# Nanobody replacements at the surface of UPF0235 protein DFH01_05225

A proline in a loop near the start of the target chain lies among side chains from two of the binder's loops. The target is UPF0235 protein DFH01_05225 from Rhodospirillales, and the binder is a nanobody. All structures and outcomes here are computed predictions, plausible but untested by experiment.

Target sequence: MSAFRPLPDGVELRVKAQPKSRRPGIGGPSPDGAALRVAVTEAPEDGRANRAICAAVAEAVGVAPSAVTLTQGASGRLKTLRIAGDPARLSETLNRLLA

Starting nanobody: QWQLVESGGGLVQAGGSLRLSCTASGFTSSSYLTGWYRQTAGNEREWVALIDSKGSLIYADSVKGRFTISRDNAKNTVYLQMNSLKPEDTAVYYCTAPRSIGPGTYEEYWGQGTPVTVSS

Co-folded model of the target and the binder:
Amino acid sequence: MSAFRPLPDGVELRVKAQPKSRRPGIGGPSPDGAALRVAVTEAPEDGRANRAICAAVAEAVGVAPSAVTLTQGASGRLKTLRIAGDPARLSETLNRLLA
Amino acid sequence: QWQLVESGGGLVQAGGSLRLSCTASGFTSSSYLTGWYRQTAGNEREWVALIDSKGSLIYADSVKGRFTISRDNAKNTVYLQMNSLKPEDTAVYYCTAPRSIGPGTYEEYWGQGTPVTVSS
Repeated sequence: MSAFRPLPDGVELRVKAQPKSRRPGIGGPSPDGAALRVAVTEAPEDGRANRAICAAVAEAVGVAPSAVTLTQGASGRLKTLRIAGDPARLSETLNRLLA
Repeated sequence: QWQLVESGGGLVQAGGSLRLSCTASGFTSSSYLTGWYRQTAGNEREWVALIDSKGSLIYADSVKGRFTISRDNAKNTVYLQMNSLKPEDTAVYYCTAPRSIGPGTYEEYWGQGTPVTVSS
């Protein structure tokens, strides 16, 4: 299983979220390789963690915050994000983050 | 109306090679992201190797160094050269050729798939 797939206008990325973390940041691949682990300090309530996860991913791949959208998993730890941008560049960056 | 035809699948021993072809009526320079996915039983399709409209090549890490994707626009054909095959490469291989139907909007087209079996 792959944590992301390229799209004509960006990538689709699976994220395993960790809200209320004392060590926020990008955590590399999940154990099964099917998601990128992302930890944030924000609590899960009222979409705060979701917005922080999108922002952390945007920073990590070098796109504007508006380029990252949560498309699935608003209430769960496994989330799907859409990242707008050049698919070849984004895929190269995500391969490095998932190494 | 697009029609995608995959060919070249078969049974091969581990360490062997196969070359897959995908021929499409209607491939154009406006095609965004063409290439190959594969699917094992009980799992979703996953991407393997893709070429974008600028000719940039994108490989899944599991196939880097073993698989090579190429495109012949004159023949409307995309190839996947698969070398050093492993039993875990066993899957049905599908080609895809998304077509733009407007700004940021595309239709995905898939072939019927070509089975690849790699025996140990």

That proline is the target's P8, and its neighbour P6 leads toward a helix carrying P87 and A88. Numbering is sequential along each chain and follows no antibody scheme. Each round alters the template, the best binder so far.

Round 1. The replacements L33D, Y106K and E108Y alter a leucine lying on target P6, L7 and P8, a tyrosine against P8, and a glutamate paired with R5. The predicted consequence for complex formation is a large loss. No reliable pose emerges. Charges probably suit the nonpolar prolines poorly, but the edits cannot be judged separately.

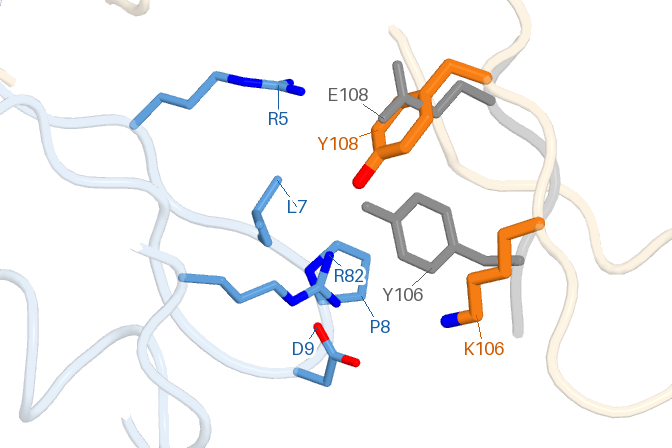
Y106K and E108Y laid onto the earlier pose near target R5, P8 and D9, with old side chains gray, new ones orange and target residues blue. Throughout, dashed lines are the polar contacts of just the one model drawn; the text follows the consensus of the predictions, so the two can differ.

Round 2. One change is made to the binder: D52T, at a CDR2 aspartate close to target D86. The predicted outcome for binding is an improvement. Threonine only grazes target P87 and A88, so the benefit probably comes from removing repulsion between negative charges. D52T enters the template.

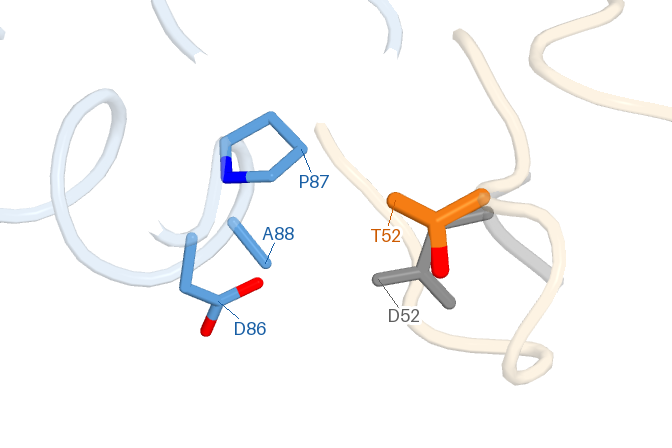
D52T beside target D86, P87 and A88.

Round 3. I58T, Y59V and G104A come together. Binder I58 rests on target P6, P87 and A88, Y59 has a backbone hydrogen bond with N95, and G104 skims D9 and R82. The short version: likely much worse binding. The pose shifts and V59 loses hold of the target. T58 keeps target A88 and hydrogen-bonds to E92, while A104 gains a backbone bond with R82. These polar links apparently cannot repay the lost proline packing.

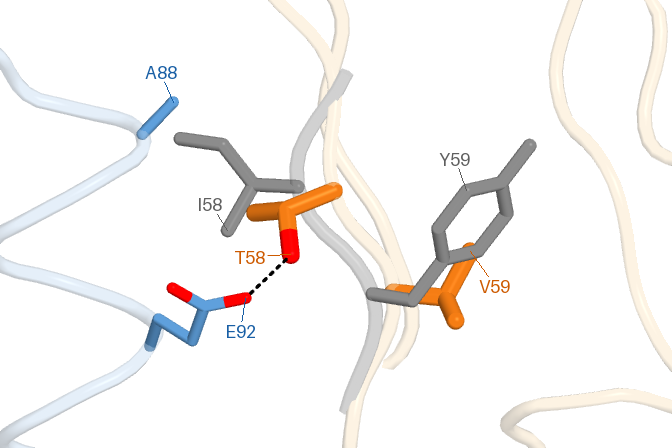
I58T and Y59V near target A88 and E92, with the old binder laid onto the new pose.

Round 4. T34S trims a CDR1 residue that has no lasting target contact. Its modelled consequence for the complex is a large loss. S34 brushes target P8, but the binder shifts and its L33 leaves target P6, L7 and P8. Threonine may help hold its neighbour in position.

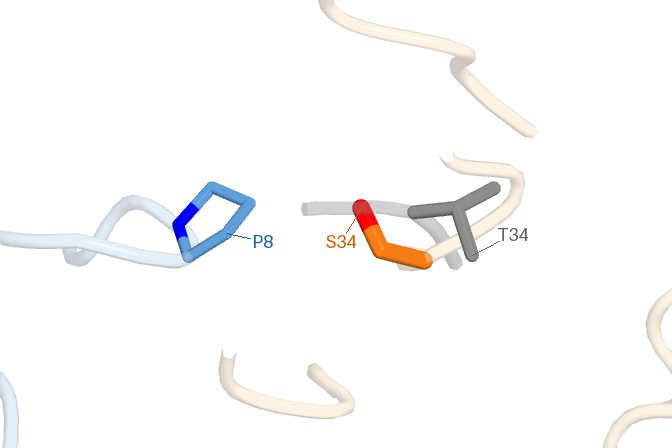
T34S near target P8, with the old binder laid onto the new pose.

Round 5. The binder receives E108W, replacing the CDR3 glutamate that forms a salt bridge with target R5. The expected outcome for binding is a steep decline. Tryptophan meets target P6, P87 and A88 and hydrogen-bonds to S91, but in a different pose. Losing the charge or adding the bulk may undermine the original arrangement.

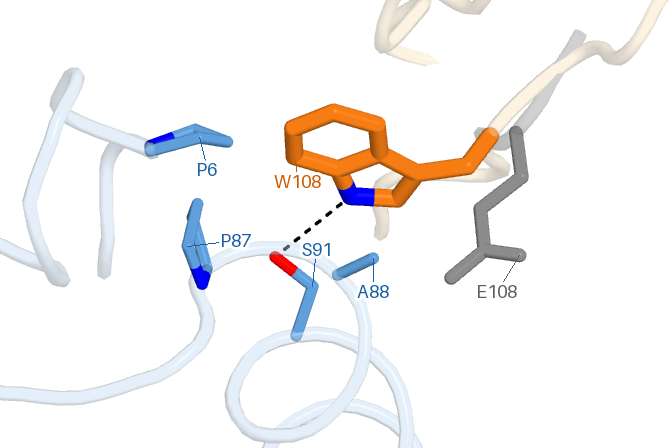
E108W with target P6, P87, A88 and S91, the old binder laid onto the new pose.

Round 6. S100Y enlarges a CDR3 serine with no stable partner on the target. In short, binding is likely much worse. Y100 hydrogen-bonds to target D9, yet the pose shifts and binder L33 again leaves target P6, L7 and P8. The added bond seems a poor trade for that nonpolar contact.

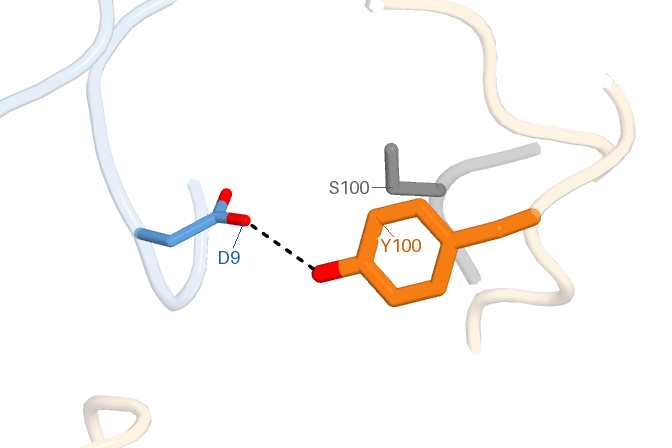
S100Y beside target D9, with the old binder laid onto the new pose.

Round 7. L33W and G104A replace the leucine on target P6, L7 and P8 and the glycine near D9 and R82. The computed consequence for complex formation is a large loss. W33 touches the same residues as leucine, and A104 has no steady partner. The contacts alone do not explain the result, although the rigid indole may fit awkwardly.

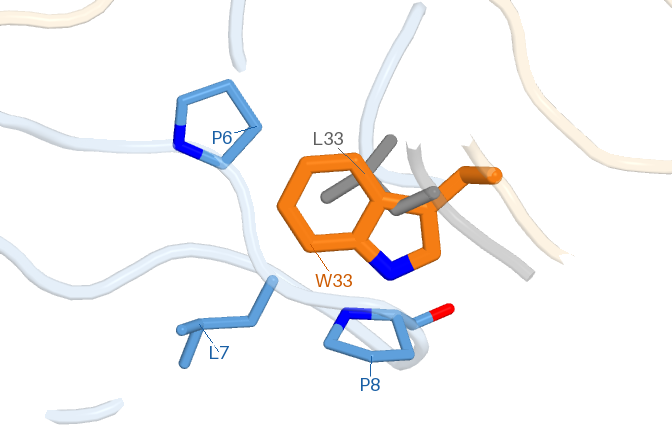
L33W against target P6, L7 and P8.

Round 8. The binder takes L33M, S56R and G104P, changing the same leucine and glycine along with a serine that lightly touches target A88. The predicted outcome for binding is an improvement. M33 keeps target P6, L7 and P8 and also reaches P87. R56 lies against target A88 and forms salt bridges with D86 and E92, while P104 makes a backbone hydrogen bond with R82. Flexible packing and complementary charge could both help, and all three replacements enter the template.

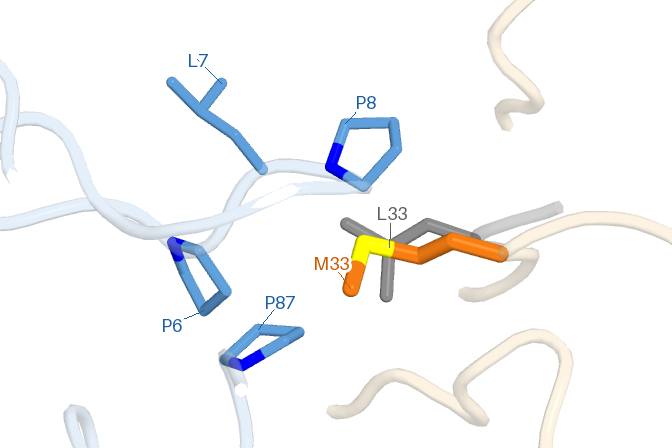
L33M with target P6, L7, P8 and P87.

Round 9. R56I and I58V replace the arginine paired with target D86 and E92 and the isoleucine on P6, P87 and A88. The short version: likely much worse binding. Both new residues retain only target A88, and I56 scarcely reaches it. Either the missing salt bridges or the missing proline contacts could be responsible.

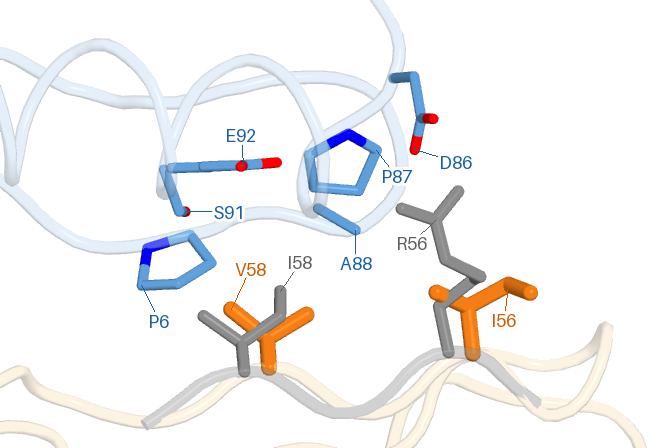
R56I and I58V near target P6, D86, P87, A88 and E92.

Round 10. T52R and Y106F alter a threonine at the edge of target P87 and A88 and a tyrosine resting on P8 and D9. The predicted consequence for the complex is a large loss. The variant has no dependable pose, so the cost of arginine's bulk and charge cannot be separated from that of the missing hydroxyl.

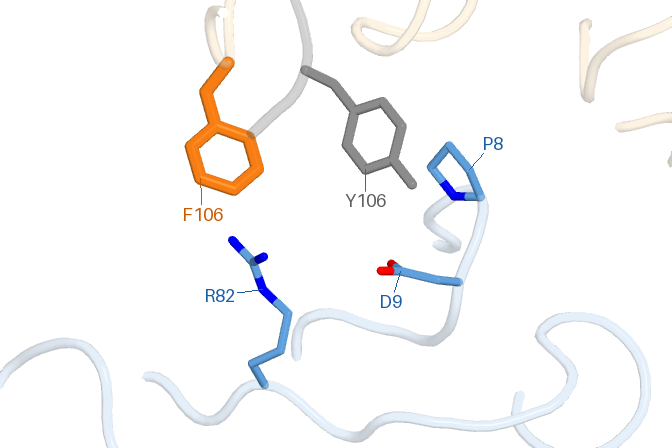
Y106F laid onto the earlier pose near target P8, D9 and R82.

Round 11. A single change, I58S, replaces the isoleucine spanning target P6, P87 and A88. The modelled outcome for binding is a sharp decline. The binder adopts another pose, in which S58 touches target P31 and hydrogen-bonds to its backbone. Together with rounds 3 and 9, this suggests that the original site needs isoleucine's full nonpolar reach.

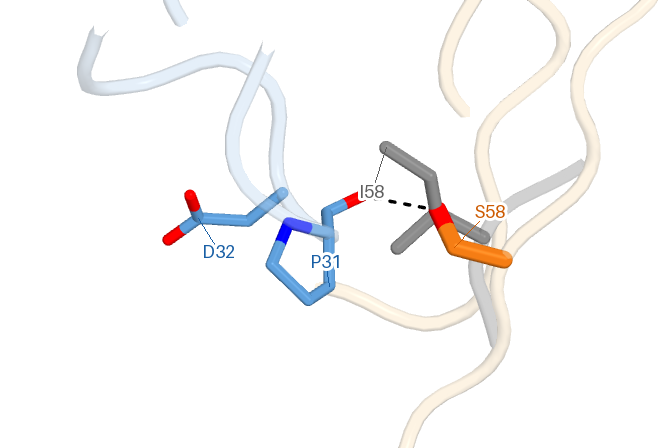
I58S near target P31 and D32, with the old binder laid onto the new pose.

Round 12. Y106L exchanges the ring on target P8 and D9 for a branched aliphatic chain. In brief, binding is likely much worse. No convincing pose is found. Aromatic faces often stack well against proline, so hydrophobicity alone is probably insufficient here.

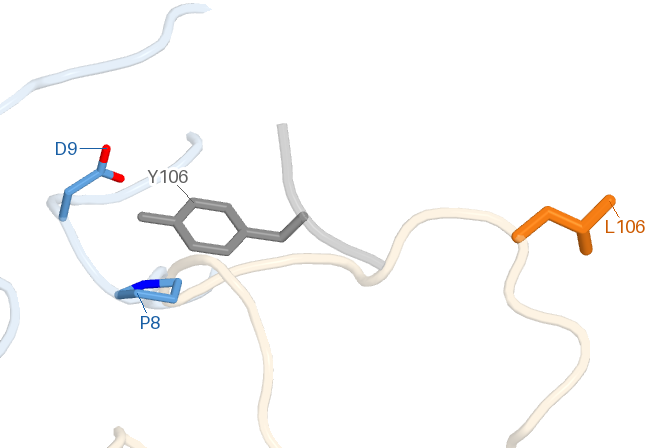
Y106L laid onto the earlier pose beside target P8 and D9.

Round 13. M33Y puts a ring where methionine contacts target P6, L7, P8 and P87. Its computed consequence for complex formation is a large loss. Y33 stays on target P6, L7 and P8 and hydrogen-bonds to the P6 backbone, but loses P87. As with tryptophan, a rigid ring may follow this surface less well than an aliphatic chain.

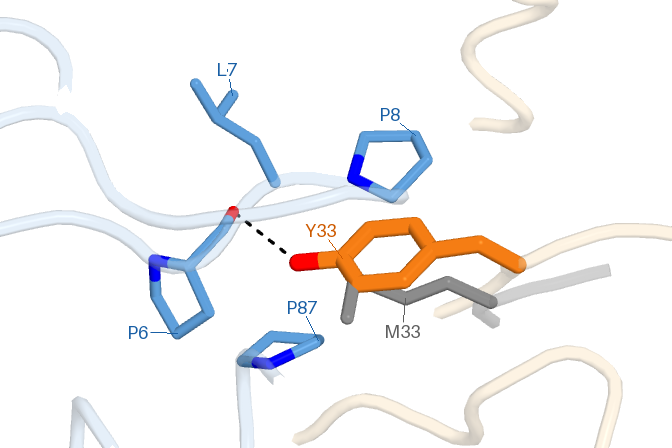
M33Y with target P6, L7, P8 and P87.

Round 14. Two changes are made to the binder: M33T, at the methionine spanning target P6, L7, P8 and P87, and Y106L, at the tyrosine on P8 and D9. The expected outcome for binding is a steep decline. The pose is unresolved. Y106L is already damaging alone, so little can be inferred about threonine.

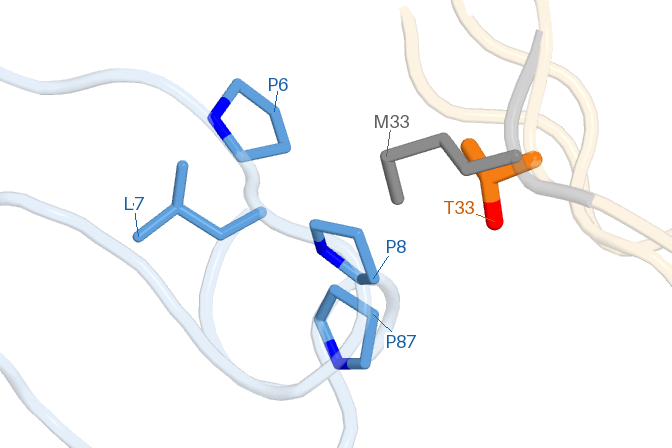
M33T laid onto the earlier pose near target P6, L7, P8 and P87.

Round 15. L50F, I58V and Y106F alter the leucine on target P6, the isoleucine on P6, P87 and A88, and the tyrosine on P8 and D9. The short version: likely much worse binding. No trustworthy pose remains to explain why. Each exchange looks conservative, but together they may disturb a close fit around the prolines.

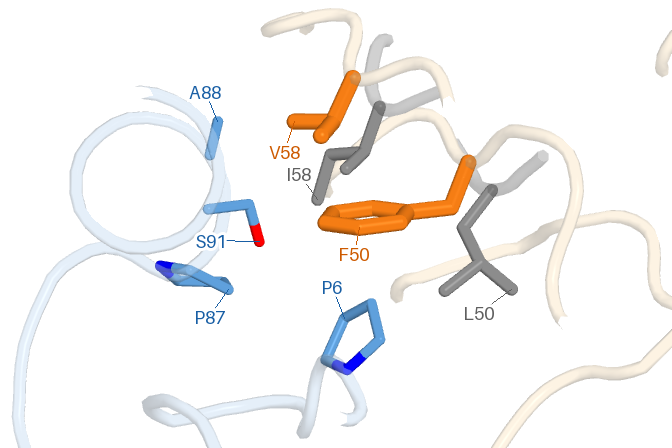
L50F and I58V near target P6, P87, A88 and S91.

Round 16. P104D replaces the CDR3 proline that has a backbone hydrogen bond with target R82. The predicted consequence for the complex is little difference. D104 lies against R82 and forms a salt bridge with it, while binder R56 loses its bridge to target E92. These effects may cancel, or both may be minor. The template is kept.

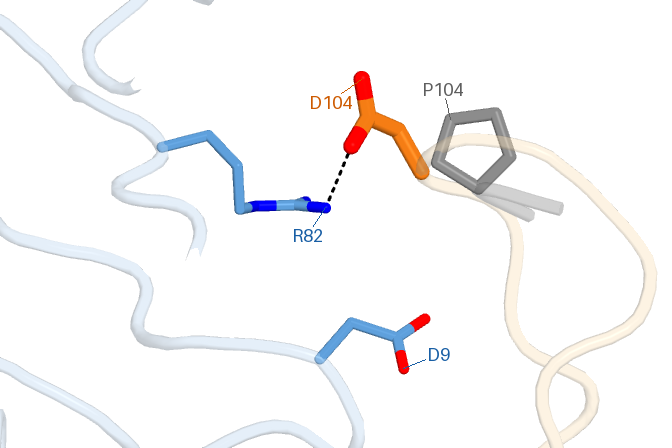
P104D beside target D9 and R82.

Round 17. The binder receives P98I and P104G, at CDR3 prolines touching target P8 and R82 respectively. The computed outcome for binding is an improvement. I98 still rests on P8, and the restored G104 only skims target D9 and R82. Isoleucine may fit more closely, or the loop may settle better without its prolines, but the contacts do not distinguish these explanations. Both replacements enter the template.

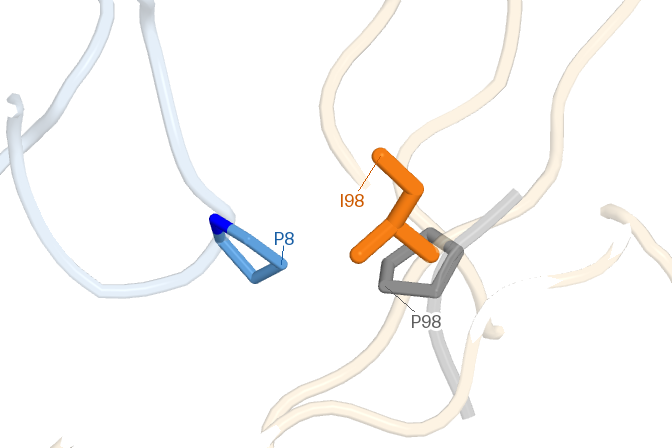
P98I against target P8.

Round 18. R56S removes the arginine that now pairs with target D86 and leans on A88. In short, binding is likely about unchanged. Serine just reaches A88, and binder E44 gains contact with target M1. The salt bridge appears dispensable, which points toward I58V in round 9, although R56I is not tested alone. The template keeps R56.

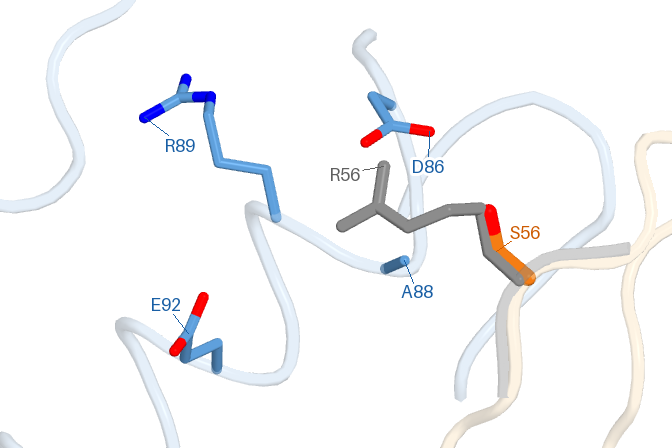
R56S near target D86, A88, R89 and E92.

Round 19. L50H, T52R and S100I replace the leucine on target P6, the threonine grazing P87, and the serine grazing P8 and D9. The predicted consequence for complex formation is a large loss. H50 keeps target P6, R52 contacts P87 and pairs with D86, and I100 meets D9. However, binder M33 loses target P87, and binder Y59 loses its backbone bond with target N95, which now bonds to binder D61. Arginine may crowd the methionine, or histidine may be too polar beside P6.

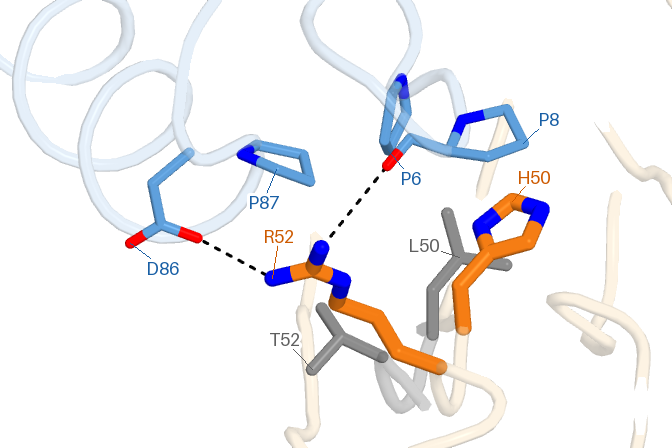
T52R and L50H near target P6, P8, D86 and P87.

The best design is the template from round 17. It carries L33M, D52T, S56R and P98I, has a confidently modelled interface, and is predicted to bind far better than the starting nanobody.

Final nanobody: QWQLVESGGGLVQAGGSLRLSCTASGFTSSSYMTGWYRQTAGNEREWVALITSKGRLIYADSVKGRFTISRDNAKNTVYLQMNSLKPEDTAVYYCTAIRSIGPGTYEEYWGQGTPVTVSS

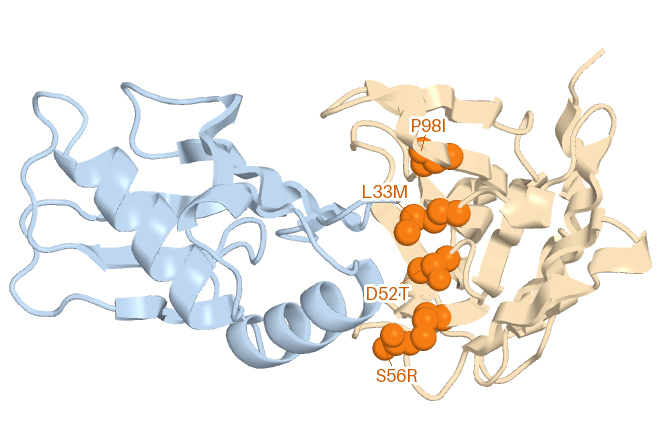
The final complex, with the target pale blue, the binder pale orange and the side chains that differ from the start as orange spheres.

The predictions favor a binder that closely covers the target's nonpolar P6, L7, P8, P87 and A88. On the binder, this means methionine or leucine at 33, isoleucine at 58 and tyrosine at 106, supported by L50 and I98. Framework residues extend the interface, with W47 on target S2, F4 and P6 and E44 paired with target R14, although neither is varied.

Around this patch, the predictions favor a small neutral residue at binder position 52, near target D86. They tolerate arginine or serine at 56 and glycine, proline or aspartate at 104. They also favor keeping binder T34, S100 and E108, even though these are not among the main final contacts. The replacements to avoid are rings at 33, shorter side chains at 58, loss of the tyrosine at 106, and any that gain a hydrogen bond or salt bridge at the expense of contact with the target's prolines.